# A nanobody against a gp6-like connector protein

The target is a phage gp6-like head-tail connector protein from Eggerthellaceae, possibly a single domain of it.

Target sequence: MADETLEILKASQIPSNVLLRHLRLDPDYVDDLEMQSVSAAYDAALSYVYERCGIDAAYADEHPDIAIAVLVLARDMYDNRSLYVDKSNVNRAAESILSCHDFNLI

The binder is a nanobody (VHH) of 114 residues, numbered sequentially rather than by an antibody scheme.

Starting design: DVQLQESGGGLVQAGGSLRLSCAASGSILNFFEIGWWRQAPGKEREFVARIGSSGNTELADSVKGRFTISIDSAENTLALQMNRLKPEDTAVYYCFADYAREYWGQGTQVTVSS

Here is the predicted structure of the unmutated complex.
Amino acid sequence: MADETLEILKASQIPSNVLLRHLRLDPDYVDDLEMQSVSAAYDAALSYVYERCGIDAAYADEHPDIAIAVLVLARDMYDNRSLYVDKSNVNRAAESILSCHDFNLI
Amino acid sequence: DVQLQESGGGLVQAGGSLRLSCAASGSILNFFEIGWWRQAPGKEREFVARIGSSGNTELADSVKGRFTISIDSAENTLALQMNRLKPEDTAVYYCFADYAREYWGQGTQVTVSS
């Protein structure tokens, strides 16, 4: 019996255990400082996606591919110790997804 | 393990107010998310309000403008201020926290009489 909530990942509602595993961290061994770093990377990725696409949480949560882009960006930010998207290091997989949801390009 | 304990539920007339509190055993400011969900009889548990990792708040559309969520860091408690209560707000209210895994309180009953 599958949990139907596990099939629909919502960008603004990604559980911390899913986020931690995506970042290659073990939820059983995370301390407060690590959790703070993970939270900062996730928040930065969400903010980037909202601004980049001109969307809000409601729209993002209805599109599972955006959730994947958020996870990819959060991992990049966490791994590079950067809470900003560097234009010289744009993640192509995330941008491929986000370009399909860009409401700023009018 | 994080333990959560709700308080403040009760019976109130429609249009009235209640304030729920949730005490946590761990530091609330370190949680990835903390919030409130509710479950009415015969219905699925539904989202009410949350405070995310950035400190941003989100409320369900059905309660926007009527409910306010806040953290009292000195008391290490989460609060839900519920104003202009309606009979459809009647439910068991659960405190919820996400810190590497999900934690739930045992719930507090809110009953709104018409």

The site is largely helical, including the target's Ser16, Leu19, Met35, Ser39, Tyr42 and Asp43, with loop residues such as Pro27 and Asp28 at its margin. All structures and outcomes here come from computation, not measurement. Each mutant is built on the incumbent, the best design so far, and replaces it only when predicted to bind better.

## CDR1, CDR3 and the surface around target Ser16

The first mutant is F32I/D98R. In CDR1, Phe32 packs against target Ser16, Leu19, Met35, Ser39 and Tyr42; in CDR3, Asp98 hydrogen-bonds to that serine, including its backbone. Together the changes sharply decrease predicted affinity, and no reliable complex emerges. Losing either the ring or the hydrogen-bond acceptor could be responsible.

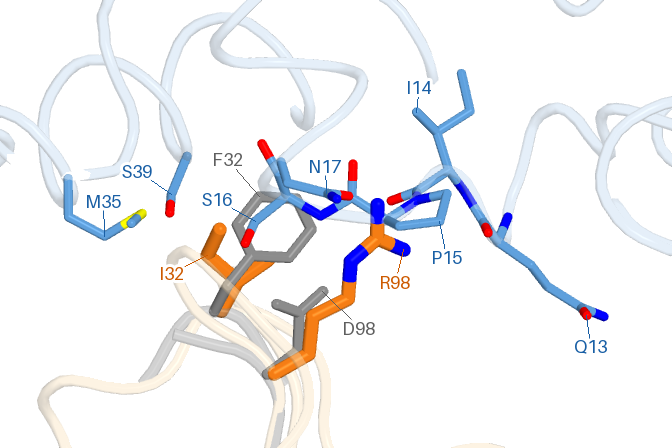
F32I/D98R overlaid on the earlier pose near target Ser16 and Met35, with old side chains gray, new ones orange and target residues blue. Throughout, dashed lines are the polar contacts of just the one model drawn; the discussion ignores those that don't recur across predictions.

A100F enlarges a CDR3 alanine that touches target Pro27 and bonds through its backbone to Ser16. The mutant is predicted to associate far less readily than the incumbent. It finds no convincing pose, perhaps because the ring cannot fit so close to the target.

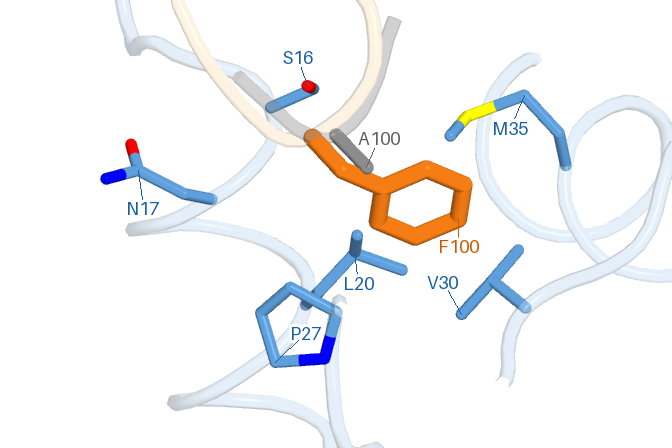
A100F overlaid on the earlier pose, near target Ser16, Leu20 and Pro27.

F32Q/R50H replaces the CDR1 ring and a CDR2 arginine that grazes target Gln13. Modelled binding is far weaker. The placement is uncertain, but a polar amide seems ill suited to packing against target Leu19 and Met35; the histidine may also contribute.

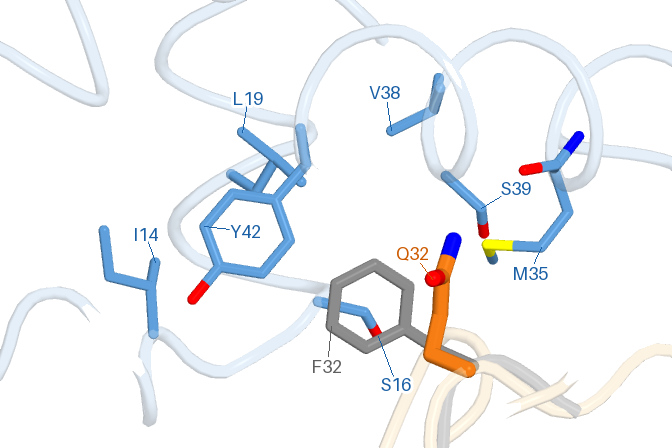
F32Q overlaid on the earlier pose, near target Leu19, Met35 and Tyr42.

F32W alone puts a larger aromatic on that patch. Modelling suggests that the binder loses affinity. Tryptophan bonds to the target's Ile14 backbone and reaches Val38 but leaves Met35, while binder Ser53 loses its bond to target Asp43. The extra bulk probably shifts the fit.

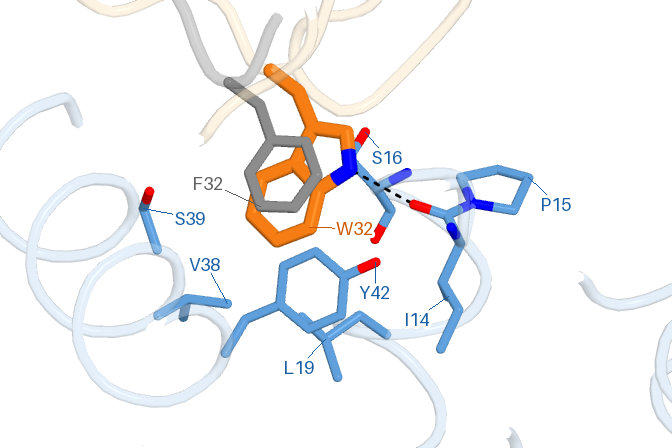
F32W among target Ile14, Leu19, Val38 and Tyr42.

R101W removes the CDR3 arginine that forms a salt bridge with target Asp28. The modelled mutant appears a much weaker binder. No dependable pose results, suggesting that an aromatic surface cannot stand in for this charge pair.

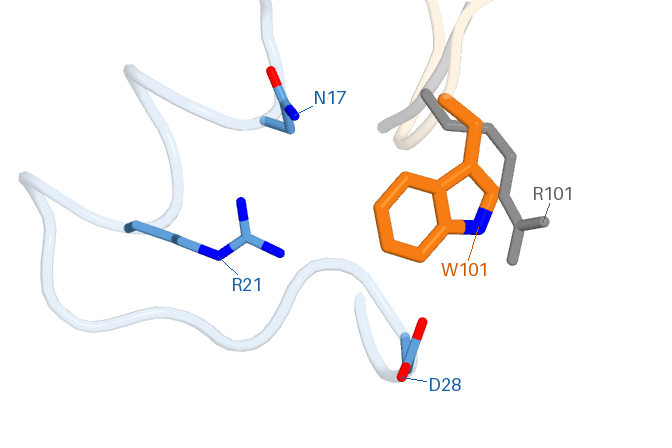
R101W overlaid on the earlier pose, near target Asn17, Arg21 and Asp28.

## The loops facing target Asp43 and Met35

S53R/A100G changes CDR2's Ser53, which touches target Ser39 and bonds to Asp43, and removes the methyl group beside target Pro27. Placed in the incumbent, the pair shifts predicted binding favorably and is carried forward. Arg53 forms a salt bridge with target Asp43 and packs on Tyr42 and Leu46, while Gly100 keeps the backbone bond. Binder Ser54 also gains a bond to target Tyr50. Charge pairing and extra room are both plausible, unseparated explanations.

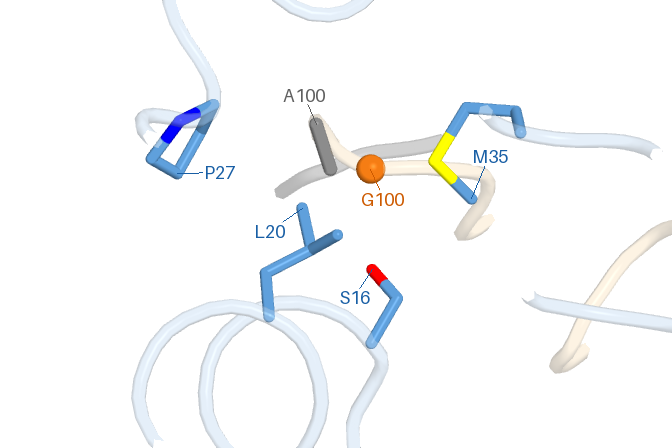
A100G near target Ser16, Leu20, Pro27 and Met35.

N30Q/G100D alters two residues whose backbones bond to the target, CDR1's Asn30 to Ser39 and Gly100 to Ser16. The changes greatly decrease predicted affinity. Both bonds disappear, and Asp100 lies against target Met35, probably an uncomfortable setting for a charge.

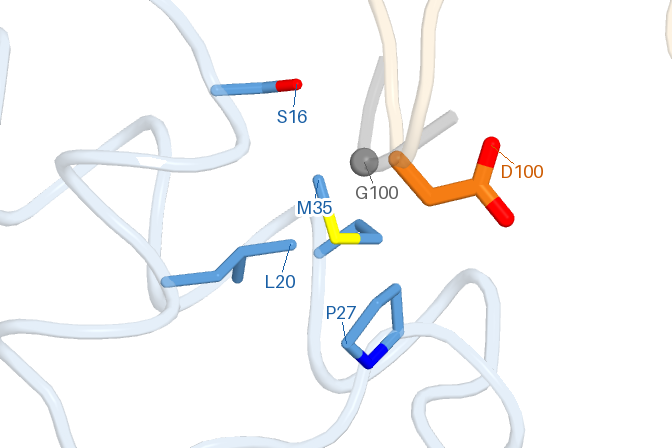
G100D near target Ser16, Leu20 and Met35.

N30T/F32L changes the same asparagine and the phenylalanine, which now also touches target Pro15 and Val38. This mutant is expected to associate much less readily. Thr30 makes no lasting contact, and Leu32 reaches only target Ser16 and Met35. Leucine is hydrophobic but apparently covers too little, although the threonine may share the blame.

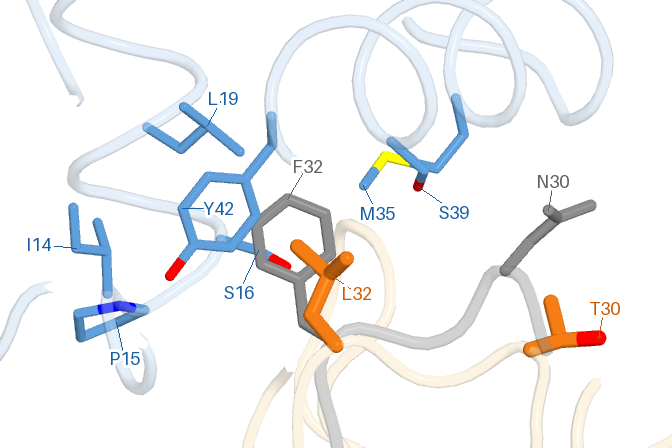
N30T/F32L near target Ser16, Met35, Ser39 and Tyr42.

S54T/G100Y adds a methyl to the serine bonded to target Tyr50 and a ring to the glycine bonded to Ser16. Its computed binding is far weaker, with no trustworthy pose. Crowding at position 100 would echo A100F, though the threonine is not tested alone.

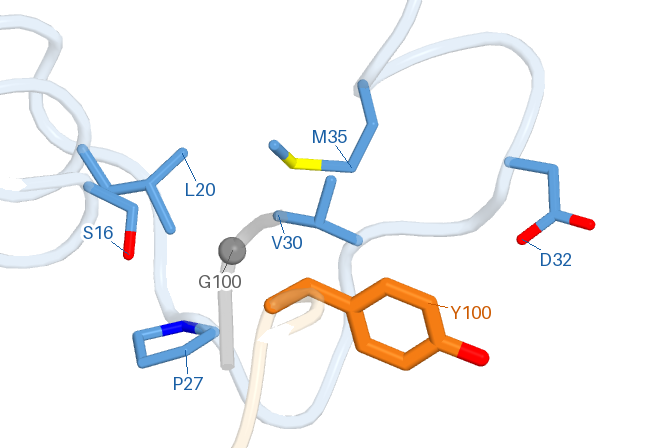
G100Y near target Leu20, Pro27, Val30 and Met35.

N30H/S54E replaces the binder's partners for target Ser39 and Tyr50. Modelling suggests a loss of affinity. Glu54 keeps the Tyr50 bond, but His30 only brushes target Gln36 and Ser39. The lost backbone bond may matter, as may the added acid on an already acidic target.

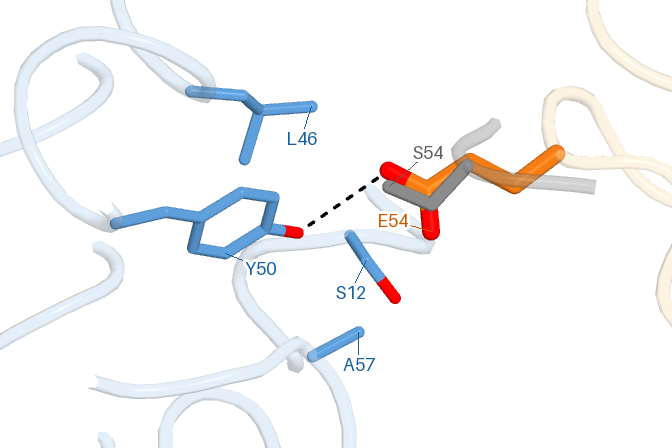
S54E near target Leu46, Tyr50 and Ala57.

R53W exchanges the arginine paired with target Asp43 for an aromatic. The mutant seems about equal in predicted affinity, so the incumbent stays. Trp53 spreads over target Ser39, Tyr42, Asp43 and Leu46; this packing may compensate for the salt bridge.

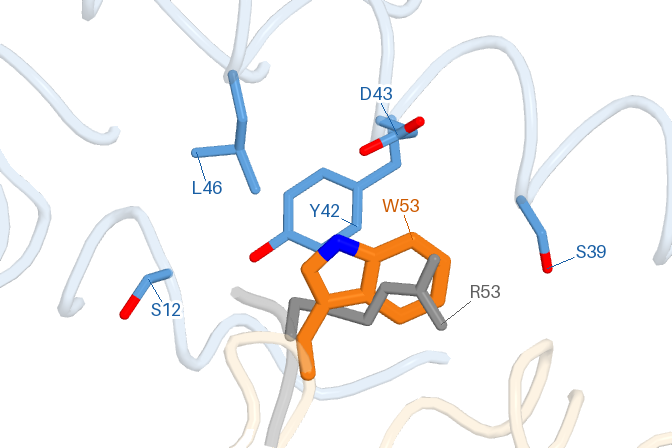
R53W near target Ser39, Tyr42, Asp43 and Leu46.

R53Y/D98V replaces that arginine and the aspartate bonded to target Ser16. The pair shifts predicted binding very unfavorably, leaving no credible pose. Since position 53 tolerates tryptophan, suspicion falls on valine, whose side chain cannot hydrogen-bond.

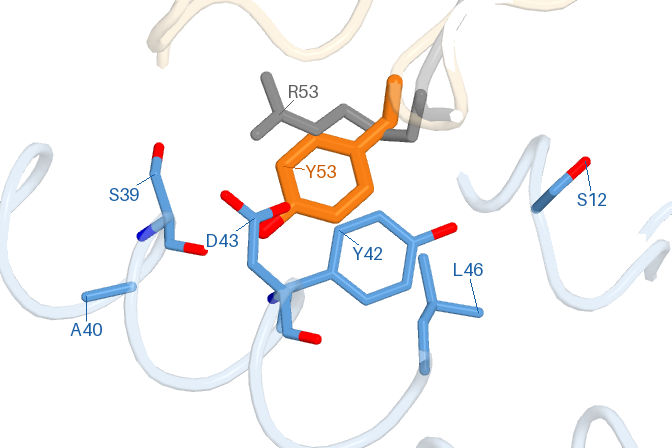
R53Y overlaid on the earlier pose, near target Tyr42, Asp43 and Leu46.

G100M gives a long, flexible side chain to the glycine bonded to target Ser16. The change greatly decreases modelled affinity. Met100 keeps the bond and packs on target Val30 and Met35, but binder Asn30 loses target Ser39 and binder Phe32 loses target Val38. Bulk here probably pushes CDR1 out of place.

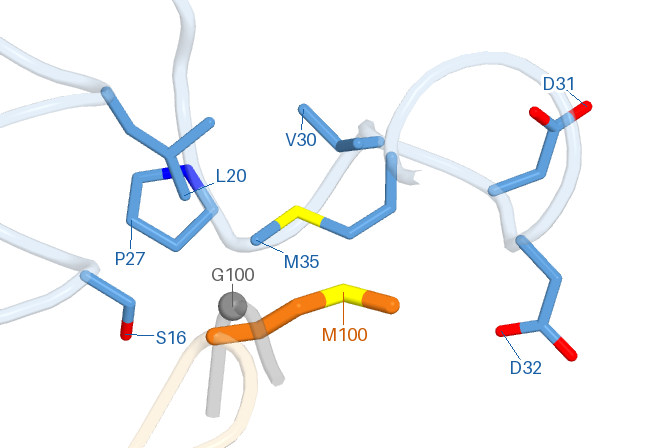
G100M near target Ser16, Val30 and Met35.

## CDR2 and its neighbors around target Gln13

G52F adds a ring to a CDR2 glycine with no steady target contact. The mutant is predicted to associate more readily and becomes the incumbent. Phe52 packs on target Gln13, and binder Arg101 reaches target Pro27. Covering unused surface seems to outweigh several lost contacts, including binder Asn30's bond to target Ser39.

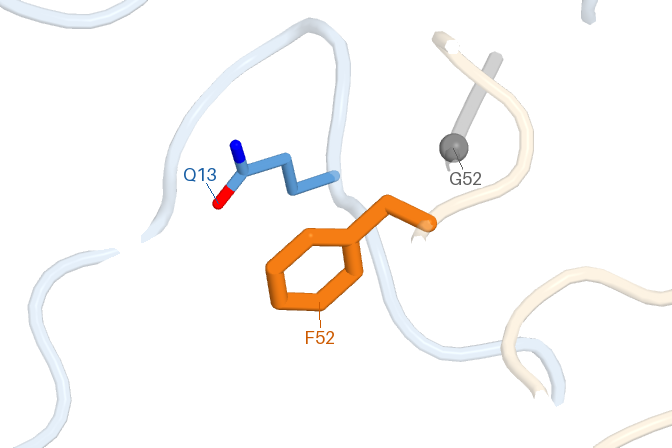
G52F beside target Gln13.

F52K/S54G replaces that ring and Ser54, which now only grazes target Ser12 and Gln13. Predicted binding is far weaker. Lys52 scarcely meets Gln13, Gly54 makes no steady contact, and binder Asp98 loses its bond to the target's Ser16 backbone. Reduced packing and a looser loop may both contribute.

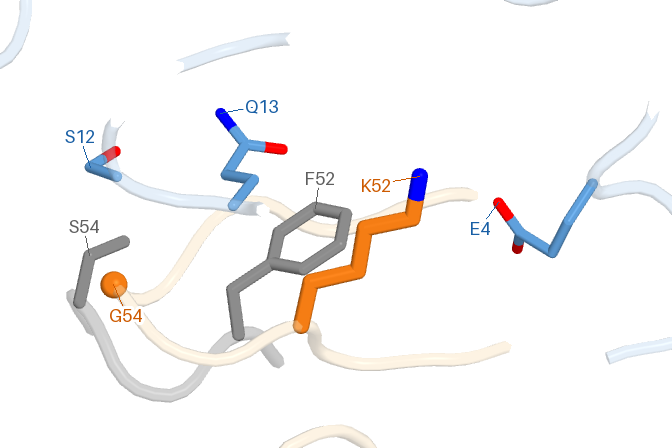
F52K/S54G near target Glu4, Ser12 and Gln13.

R53K/G100A makes conservative changes at the partners of target Asp43 and Ser16. Modelling suggests that the binder roughly retains its affinity, and the incumbent stays. Lys53 preserves the salt bridge and bonds to target Ser39; Ala100 keeps its backbone bond and touches target Met35. Both apparently preserve the chemistry that matters.

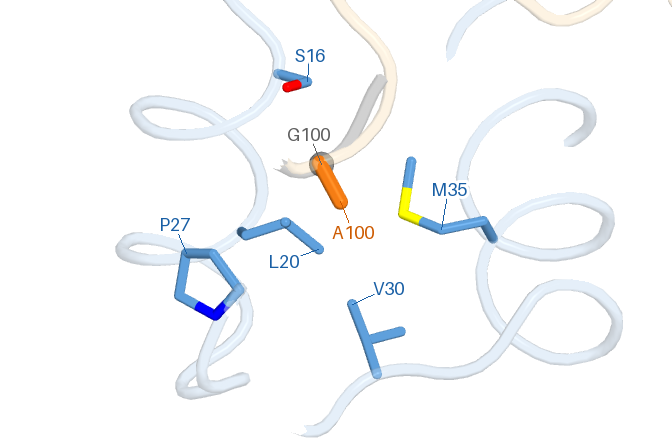
G100A near target Ser16, Pro27 and Met35.

N56H/Y99R changes CDR2's Asn56, lightly touching target Gln13 and Asp61, and CDR3's Tyr99, which bonds to target Asp32 and packs on Met35. The modelled mutant appears a much weaker binder, without a reliable pose. Tyrosine's combination of ring and hydroxyl is the likelier loss, but the substitutions are not separated.

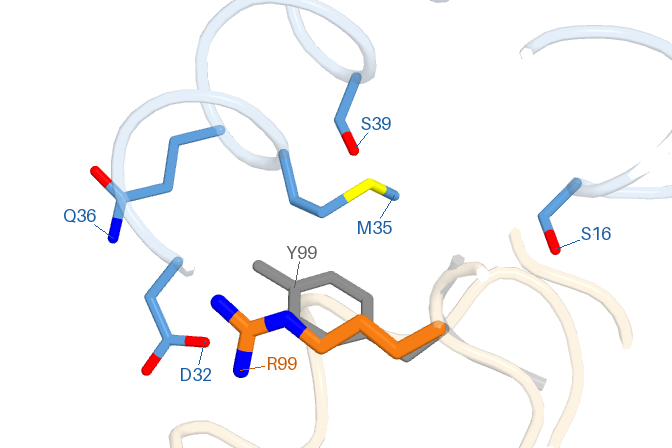
Y99R near target Asp32, Met35 and Gln36.

S54K/G100S replaces the serine grazing target Ser12 and Gln13 and the glycine bonded to Ser16. The pair shifts predicted binding unfavorably. Lys54 reaches target Leu46, while Ser100 touches Met35 and loses the backbone bond. Polar groups beside these hydrophobic residues may be costly.

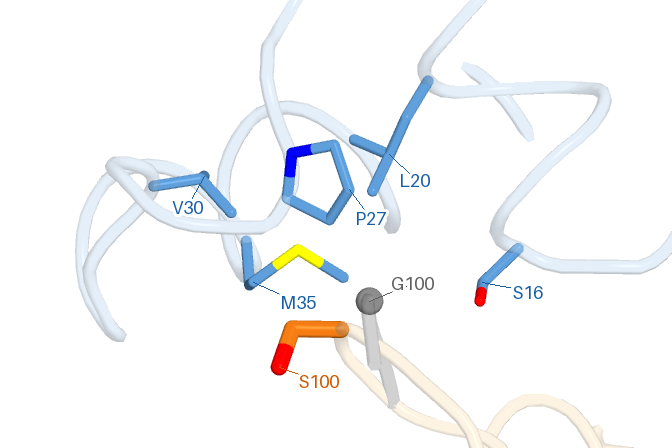
G100S near target Ser16, Leu20 and Met35.

S54M/N56V makes two CDR2 residues hydrophobic, both previously in only light contact around target Gln13. The changes increase predicted affinity and are kept. Met54 packs on target Asp43, Leu46 and Tyr50, and Val56 on Ser12. Binder Asn30 also regains its bond to target Ser39. Fuller packing probably helps, though neither substitution can be credited alone.

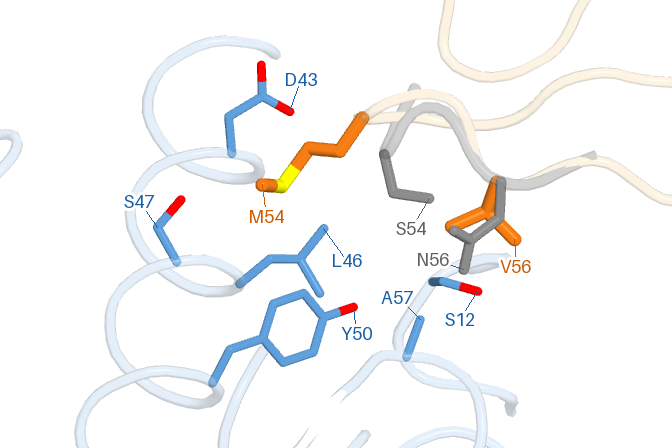
S54M/N56V near target Ser12, Asp43, Leu46 and Tyr50, with the old binder overlaid on the new pose.

## The whole interface

The best design carries G52F/S53R/S54M/N56V/A100G. It has a confidently modelled interface and is predicted to bind far better than the start.

Final design: DVQLQESGGGLVQAGGSLRLSCAASGSILNFFEIGWWRQAPGKEREFVARIFRMGVTELADSVKGRFTISIDSAENTLALQMNRLKPEDTAVYYCFADYGREYWGQGTQVTVSS

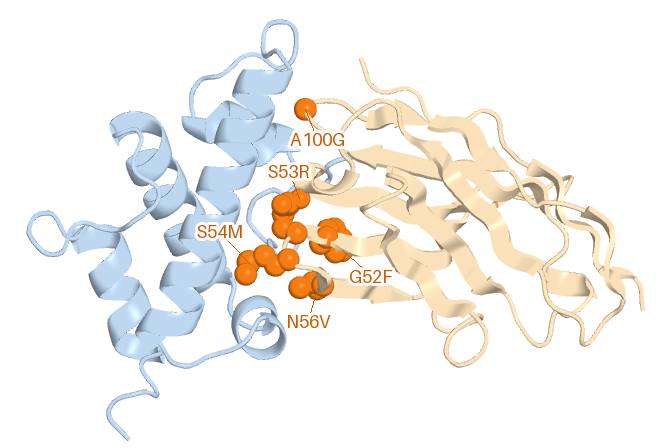
The final complex, with the target pale blue, the binder pale orange and side chains that differ from the start as orange spheres.

The predictions favor phenylalanine at binder position 32, covering the target's Leu19, Met35, Val38 and Tyr42. In CDR3, they favor keeping Asp98 for target Ser16, Tyr99 for Asp32 and Met35, and Arg101 for Asp28. The evidence for Asp98 and Tyr99, like that for keeping Asn30 in CDR1, comes only from paired substitutions. Position 100 does best with glycine or alanine.

In CDR2, the predictions favor a ring at 52 against target Gln13 and, as a pair, hydrophobic residues at 54 and 56 against target Leu46, Tyr50 and Ser12. Position 53 accepts either a positive charge for target Asp43 or tryptophan's broad packing. They disfavor bulk or polarity at 100, resizing Phe32, and removing CDR3's polar anchors, since a new local contact may not repay what is disturbed elsewhere.